# Nanobody variants against an alphaproteobacterial endonuclease

The target, an endonuclease from Alphaproteobacteria or one domain of it: MMFRLLAIPAVALASMLSGTTPATAQSGTVTRHANTPPGLILQGVTVRSGATMLYLSGQLASPLDPASKTPAAQLTIADYGDTKTQTVSILNKIKGILAARGFAMGDIIKMTVFVAGDPKLNGKMDFAGMNDGFKQFFGTTENPNTVARSTVQVAALAGPAFLVEIEVTAAK

The starting nanobody: QLQLVESGGGLVQAGGSLRLSCTASGSAEEMGWFRQGPGKEREFVAVIFLYNGNIYYVDSVKGRFTISRDNAKNTLYLQMNSLKSEDTAVYYCAATASSSLEPNYWGKGTRVTVSS

A model of the two together, with the target as the first chain:
Amino acid sequence: MMFRLLAIPAVALASMLSGTTPATAQSGTVTRHANTPPGLILQGVTVRSGATMLYLSGQLASPLDPASKTPAAQLTIADYGDTKTQTVSILNKIKGILAARGFAMGDIIKMTVFVAGDPKLNGKMDFAGMNDGFKQFFGTTENPNTVARSTVQVAALAGPAFLVEIEVTAAK
Amino acid sequence: QLQLVESGGGLVQAGGSLRLSCTASGSAEEMGWFRQGPGKEREFVAVIFLYNGNIYYVDSVKGRFTISRDNAKNTLYLQMNSLKSEDTAVYYCAATASSSLEPNYWGKGTRVTVSS
């Protein structure tokens, strides 16, 4: 009759907890790679097997006045706002769409921004305005994460009143 | 349009300290320090993102160098402690405008020489 002493040392339970990383965007399935030096956007993101992926369609801004009786086809840039204002509108819509699927803004890993030229800027893209809108949602206390991002000027969006369209991918 | 003026460089013995200053003529989104050692490429040293206050250092200076800012004076500082001969370089202040993703304003530099 050989008694096997299975001593489960209390140290073994502590060791299982010591391997956890801080609660950051670099947890087990998602690793965010900063530029050198770190900048407004990431160099890239590695997503390992087992992540839940969410791909969103491109989003456009909503009108500034939701009670407007003007037909949508007659709305102008002034009814949606400048590039910054449209960026903020879009990112608020994306936040709501993500939340409906159990995702947060901090779960976004990739963003593509399509920017139309602004007539008030002689047809040039308002890159600074888009970035100022972006900064309200990324690198903040509420969302310390940022994303891998491409920004391009396009000849046109789905209507002449739109200055920005944003497409995101999330992973967690 | 943004002008950056560095000061505080000089000769110091290994293990010593220096404080660099950079006075900006206006506001920037990001400010930082780069350095170029003899025969080397310019490298990142420290950056502060002014919109969120985040601070980053290159690994070789972590724990020895501290970046800080005096908002009232539009002045960026680099406190350099425990200096090594490898820290010998021209130190450049840099800034990034909101229309850019990388530094687009540079100072003329201030020389730091660490003697053994």

The site combines a target loop, Thr36 to Ile41, with a helix running from Phe127 through Lys135 and the loop that follows. The nanobody's Phe34, Phe44, Phe49 and Tyr56 cover the target's Pro37, Pro38 and Gly39, while its Tyr51 and Leu101 reach between that loop and the helix. Binder Glu29 forms a salt bridge with target Lys135, and binder Asn52 hydrogen-bonds to the backbone of target Gly139.

Numbering is sequential along each chain and follows no antibody scheme. All structures and effects here are computed predictions, untested by experiment. Each mutant is compared with the parent, the best design so far.

1. Y56L is predicted to be strongly deleterious. Binder Tyr56, at the end of CDR2, lies against target Pro38, and with leucine the nanobody can no longer be placed reliably. Aromatic rings stack well on proline, and leucine probably lacks the flat face and the reach.

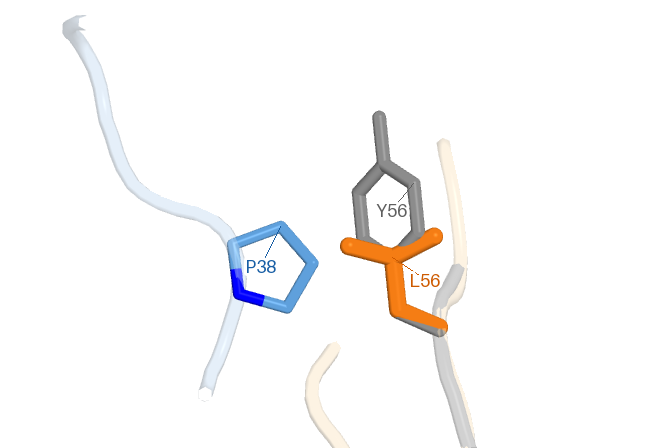
Y56L laid onto the parent's pose beside target Pro38, with the old side chain gray, the new one orange and target residues blue. Dashes in these pictures mark polar contacts in a single prediction; the discussion ignores those that don't recur across predictions.

2. With S98Y, predicted affinity falls steeply. Ser98 in CDR3 only grazes the target helix at Ala128, Asn131, Asp132 and Lys135. The mutant has no well-defined binding mode, perhaps because a ring cannot fit so near the helix.

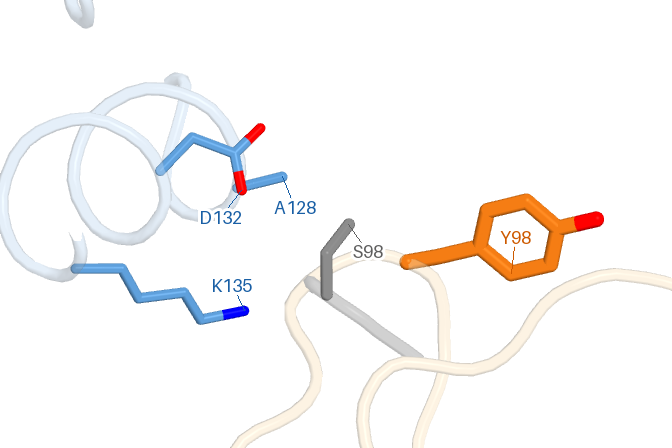
S98Y on the parent's pose, with target Ala128, Asp132 and Lys135.

3. Y51W makes predicted affinity fall sharply. Tyr51 in CDR2 rests on target Leu40 and Lys135. With tryptophan the complex becomes uncertain, suggesting that the broader indole fits poorly between loop and helix.

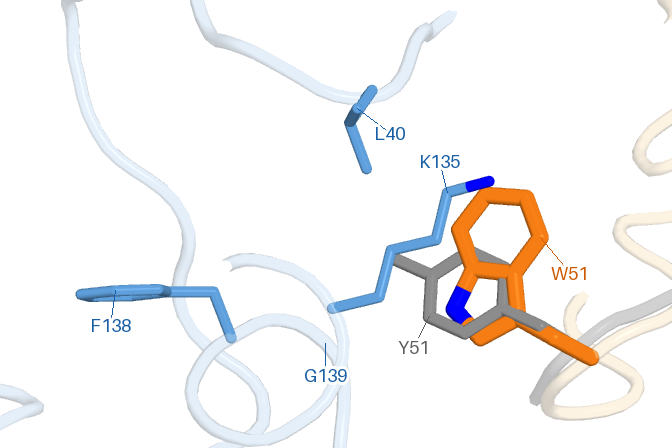
Y51W on the parent's pose, with target Leu40, Lys135, Phe138 and Gly139.

4. The double mutant N52L/S98L is predicted to be highly deleterious. Leucine cannot replace the amide of binder Asn52, which bonds to the backbone of target Gly139, and at position 98 it adds bulk beside the target helix. No dependable complex emerges, and either mutation could be responsible.

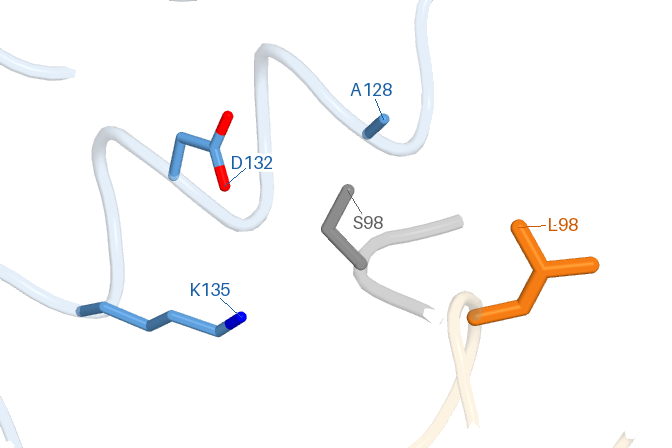
S98L on the parent's pose, with target Ala128, Asp132 and Lys135.

5. For F49L/S99D, predicted affinity rises greatly, and this mutant becomes the parent. Phe49 in CDR2 covers target Pro38 and Gly39, whereas the smaller leucine keeps only Gly39. Asp99 in CDR3, like the serine before it, just brushes target Phe127 and Ala128. These contacts do not explain the gain, and this comparison cannot separate the two mutations.

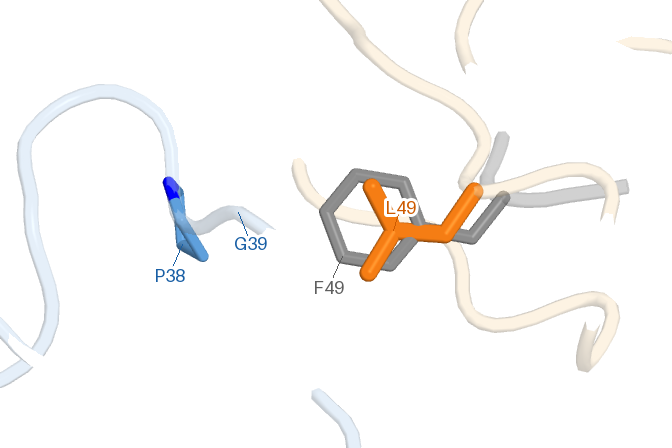
F49L with target Pro38 and Gly39.

6. L101G is predicted to be severely deleterious. Leu101 in CDR3 sits in a hydrophobic patch formed by target Leu40, Ile41 and Phe127. Glycine removes the whole side chain and leaves the nanobody's position unresolved, so the leucine probably serves as an anchor.

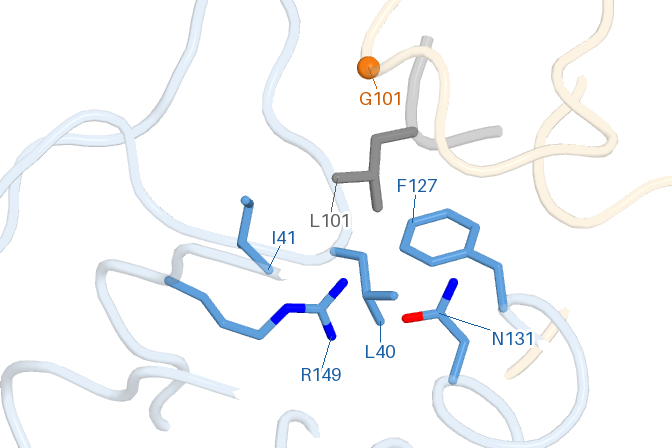
L101G on the parent's pose, with target Leu40, Ile41, Phe127, Asn131 and Arg149.

7. N54R is predicted to be neutral and is not carried forward. Asn54 in CDR2 makes no consistent contact, while arginine reaches target Gly139 and Pro144 and hydrogen-bonds to the Pro144 backbone. The cost of ordering and desolvating a long, charged side chain may cancel what these contacts offer.

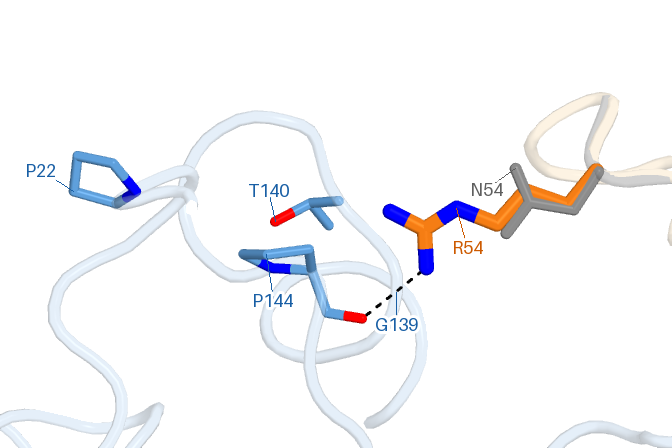
N54R with target Pro22, Gly139, Thr140 and Pro144.

8. N52T brings a large fall in predicted affinity. Binder Asn52 bonds to the backbone of target Gly139, but the threonine mutant has no trustworthy placement. Threonine is also polar, yet it is shorter and branched, and probably cannot reproduce the geometry of that bond.

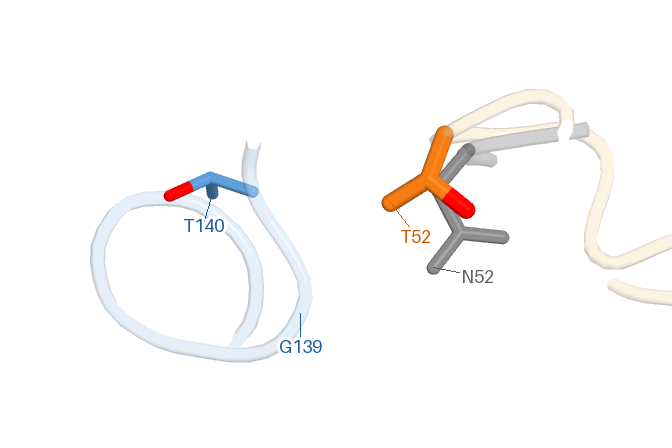
N52T with target Gly139 and Thr140.

9. With N52T/I55Y, predicted affinity drops far below the parent's. Binder Ile55 has no persistent partner on the target, and the mutant's binding mode is unclear. Threonine in place of Asn52, the partner of target Gly139, already causes a large loss alone, and tyrosine at 55 does not rescue it.

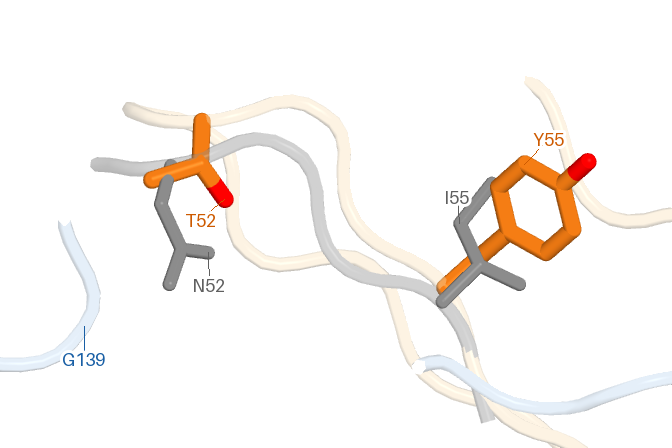
N52T/I55Y on the parent's pose, with target Gly139.

10. N52F is predicted to be strongly deleterious. A phenyl ring cannot take over the hydrogen bond to target Gly139, and the modelled complex is unreliable. Extra hydrophobic surface seems no substitute for the amide.

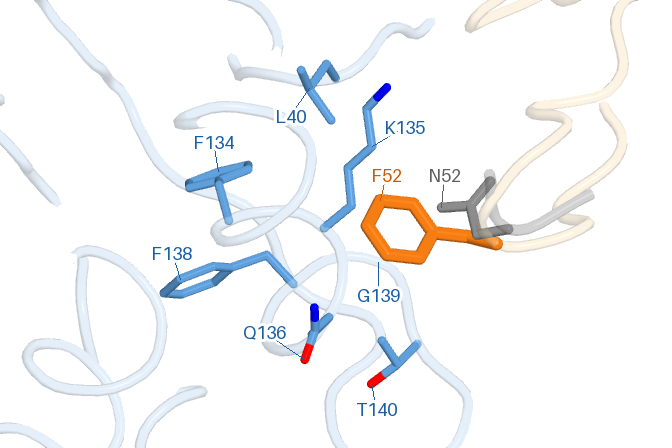
N52F with target Leu40, Phe134, Lys135, Gln136, Phe138, Gly139 and Thr140.

11. Y56W is predicted to be beneficial and joins the parent. Tryptophan lies against target Pro38 as tyrosine does, plausibly giving the proline a wider aromatic face. Binder Leu49 loses its close contact with target Gly39, but the balance remains favorable. Together with Y56L, this suggests that position 56 rewards ring surface.

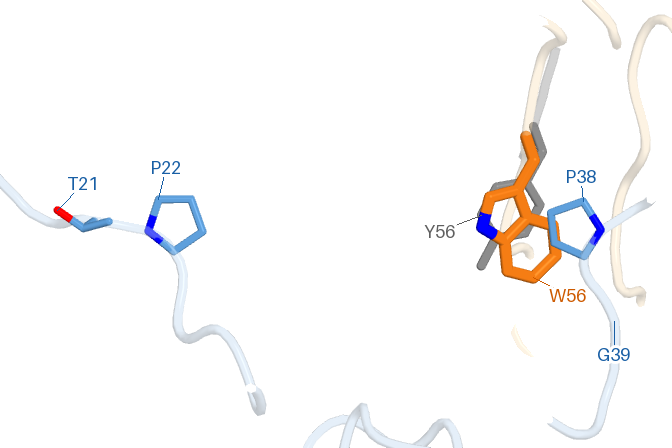
Y56W with target Thr21, Pro22, Pro38 and Gly39.

12. For E30L/N52Y, predicted affinity falls a long way. Glu30 in CDR1 only skims target Pro37, Pro38 and Gly39, while binder Asn52 supplies the bond to Gly39. The mutant finds no clear orientation. The earlier single mutations make position 52 the likelier cause, though the effect of E30L alone is unknown.

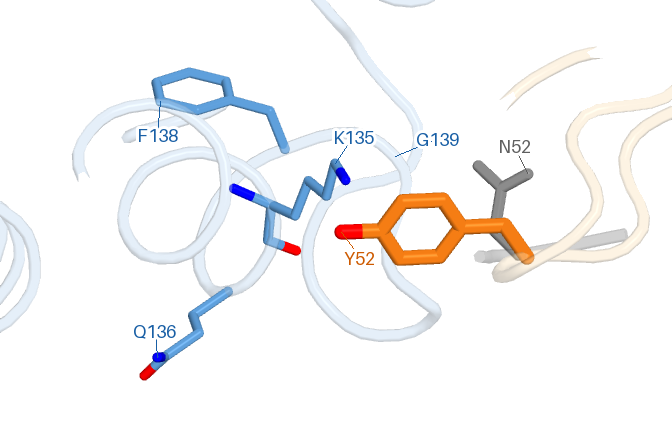
N52Y on the parent's pose, with target Lys135, Gln136, Phe138 and Gly139.

13. L49F, which restores the starting residue, is predicted to be highly deleterious. Binder Leu49 now makes only glancing contact with target Gly39 and Leu40, yet phenylalanine leaves the complex poorly defined. The ring may crowd the target loop or its own CDR2 neighbors. Since Asp99 stays, leucine matters in its own right, at least alongside Trp56.

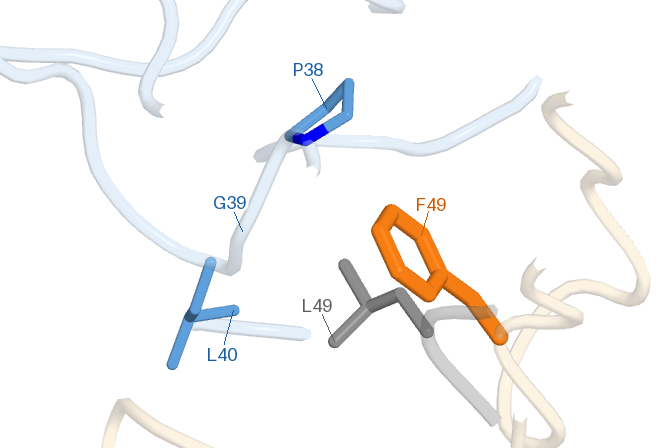
L49F with target Pro38, Gly39 and Leu40.

14. With P103F, predicted affinity rises, and the mutation is kept. Pro103, late in CDR3, does not regularly reach the target, whereas phenylalanine settles against target Pro37. The gain probably comes from enclosing that proline more fully, together with binder Phe34 and Phe44.

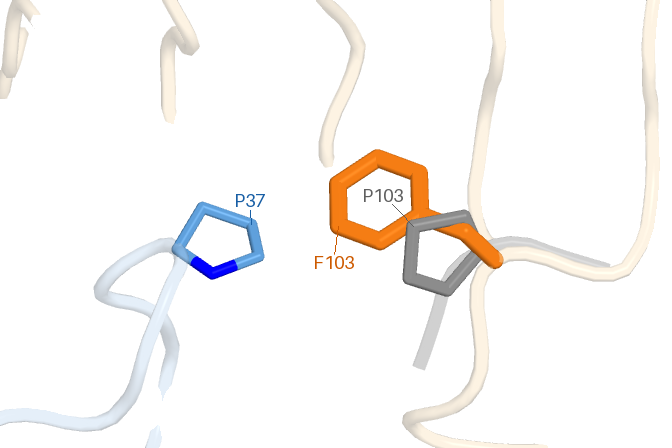
P103F beside target Pro37, with the earlier binder laid onto the mutant's pose.

15. L49D/Y51F is predicted to be severely deleterious. In the parent, binder Tyr51 contacts target Leu40, Lys135 and Gly139 and hydrogen-bonds to the Phe138 backbone. Phenylalanine lacks the hydroxyl that presumably makes this bond, and aspartate at 49 puts a charge near target Gly39 and Leu40. Either could explain why the mutant cannot be positioned with confidence.

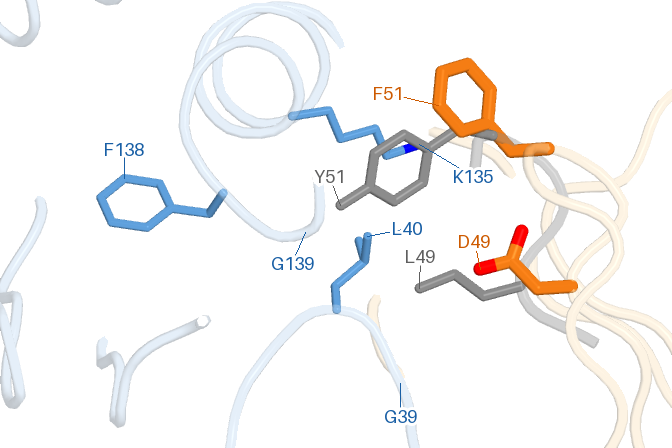
L49D/Y51F with target Gly39, Leu40, Lys135, Phe138 and Gly139.

The best design in the series carries F49L/Y56W/S99D/P103F. Its interface is modelled with confidence, and its predicted affinity is far above that of the starting nanobody.

Its sequence: QLQLVESGGGLVQAGGSLRLSCTASGSAEEMGWFRQGPGKEREFVAVILLYNGNIWYVDSVKGRFTISRDNAKNTLYLQMNSLKSEDTAVYYCAATASDSLEFNYWGKGTRVTVSS

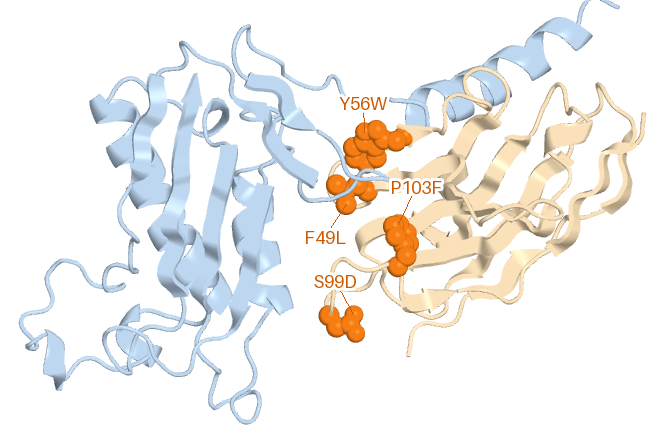
The whole final complex, with the target pale blue, the binder pale orange and the side chains changed by F49L/Y56W/S99D/P103F as orange spheres.

The predictions favor a binder that wraps the target's Pro37 and Pro38 in aromatic surface. Binder Phe34, Phe44 and Phe103, helped by Val47, surround the first proline, while Phe44 and Trp56 cover the second. At binder position 56, tryptophan ranks above tyrosine and leucine far below. At 49 leucine is much preferred to phenylalanine, despite making little contact.

Across the rest of the site, the predictions favor binder Leu101 as a hydrophobic anchor on target Leu40, Ile41 and Phe127, and binder Tyr51 and Asn52 as hydrogen-bond partners for the backbone of target Phe138 and Gly139. The salt bridge from binder Glu29 to target Lys135 persists, although no mutant tests it. In the binder, avoid replacing Asn52, enlarging Tyr51, stripping the side chain from Leu101 or putting a bulky residue at 98. Extra contacts at the rim, like those of Arg54, need not raise predicted affinity.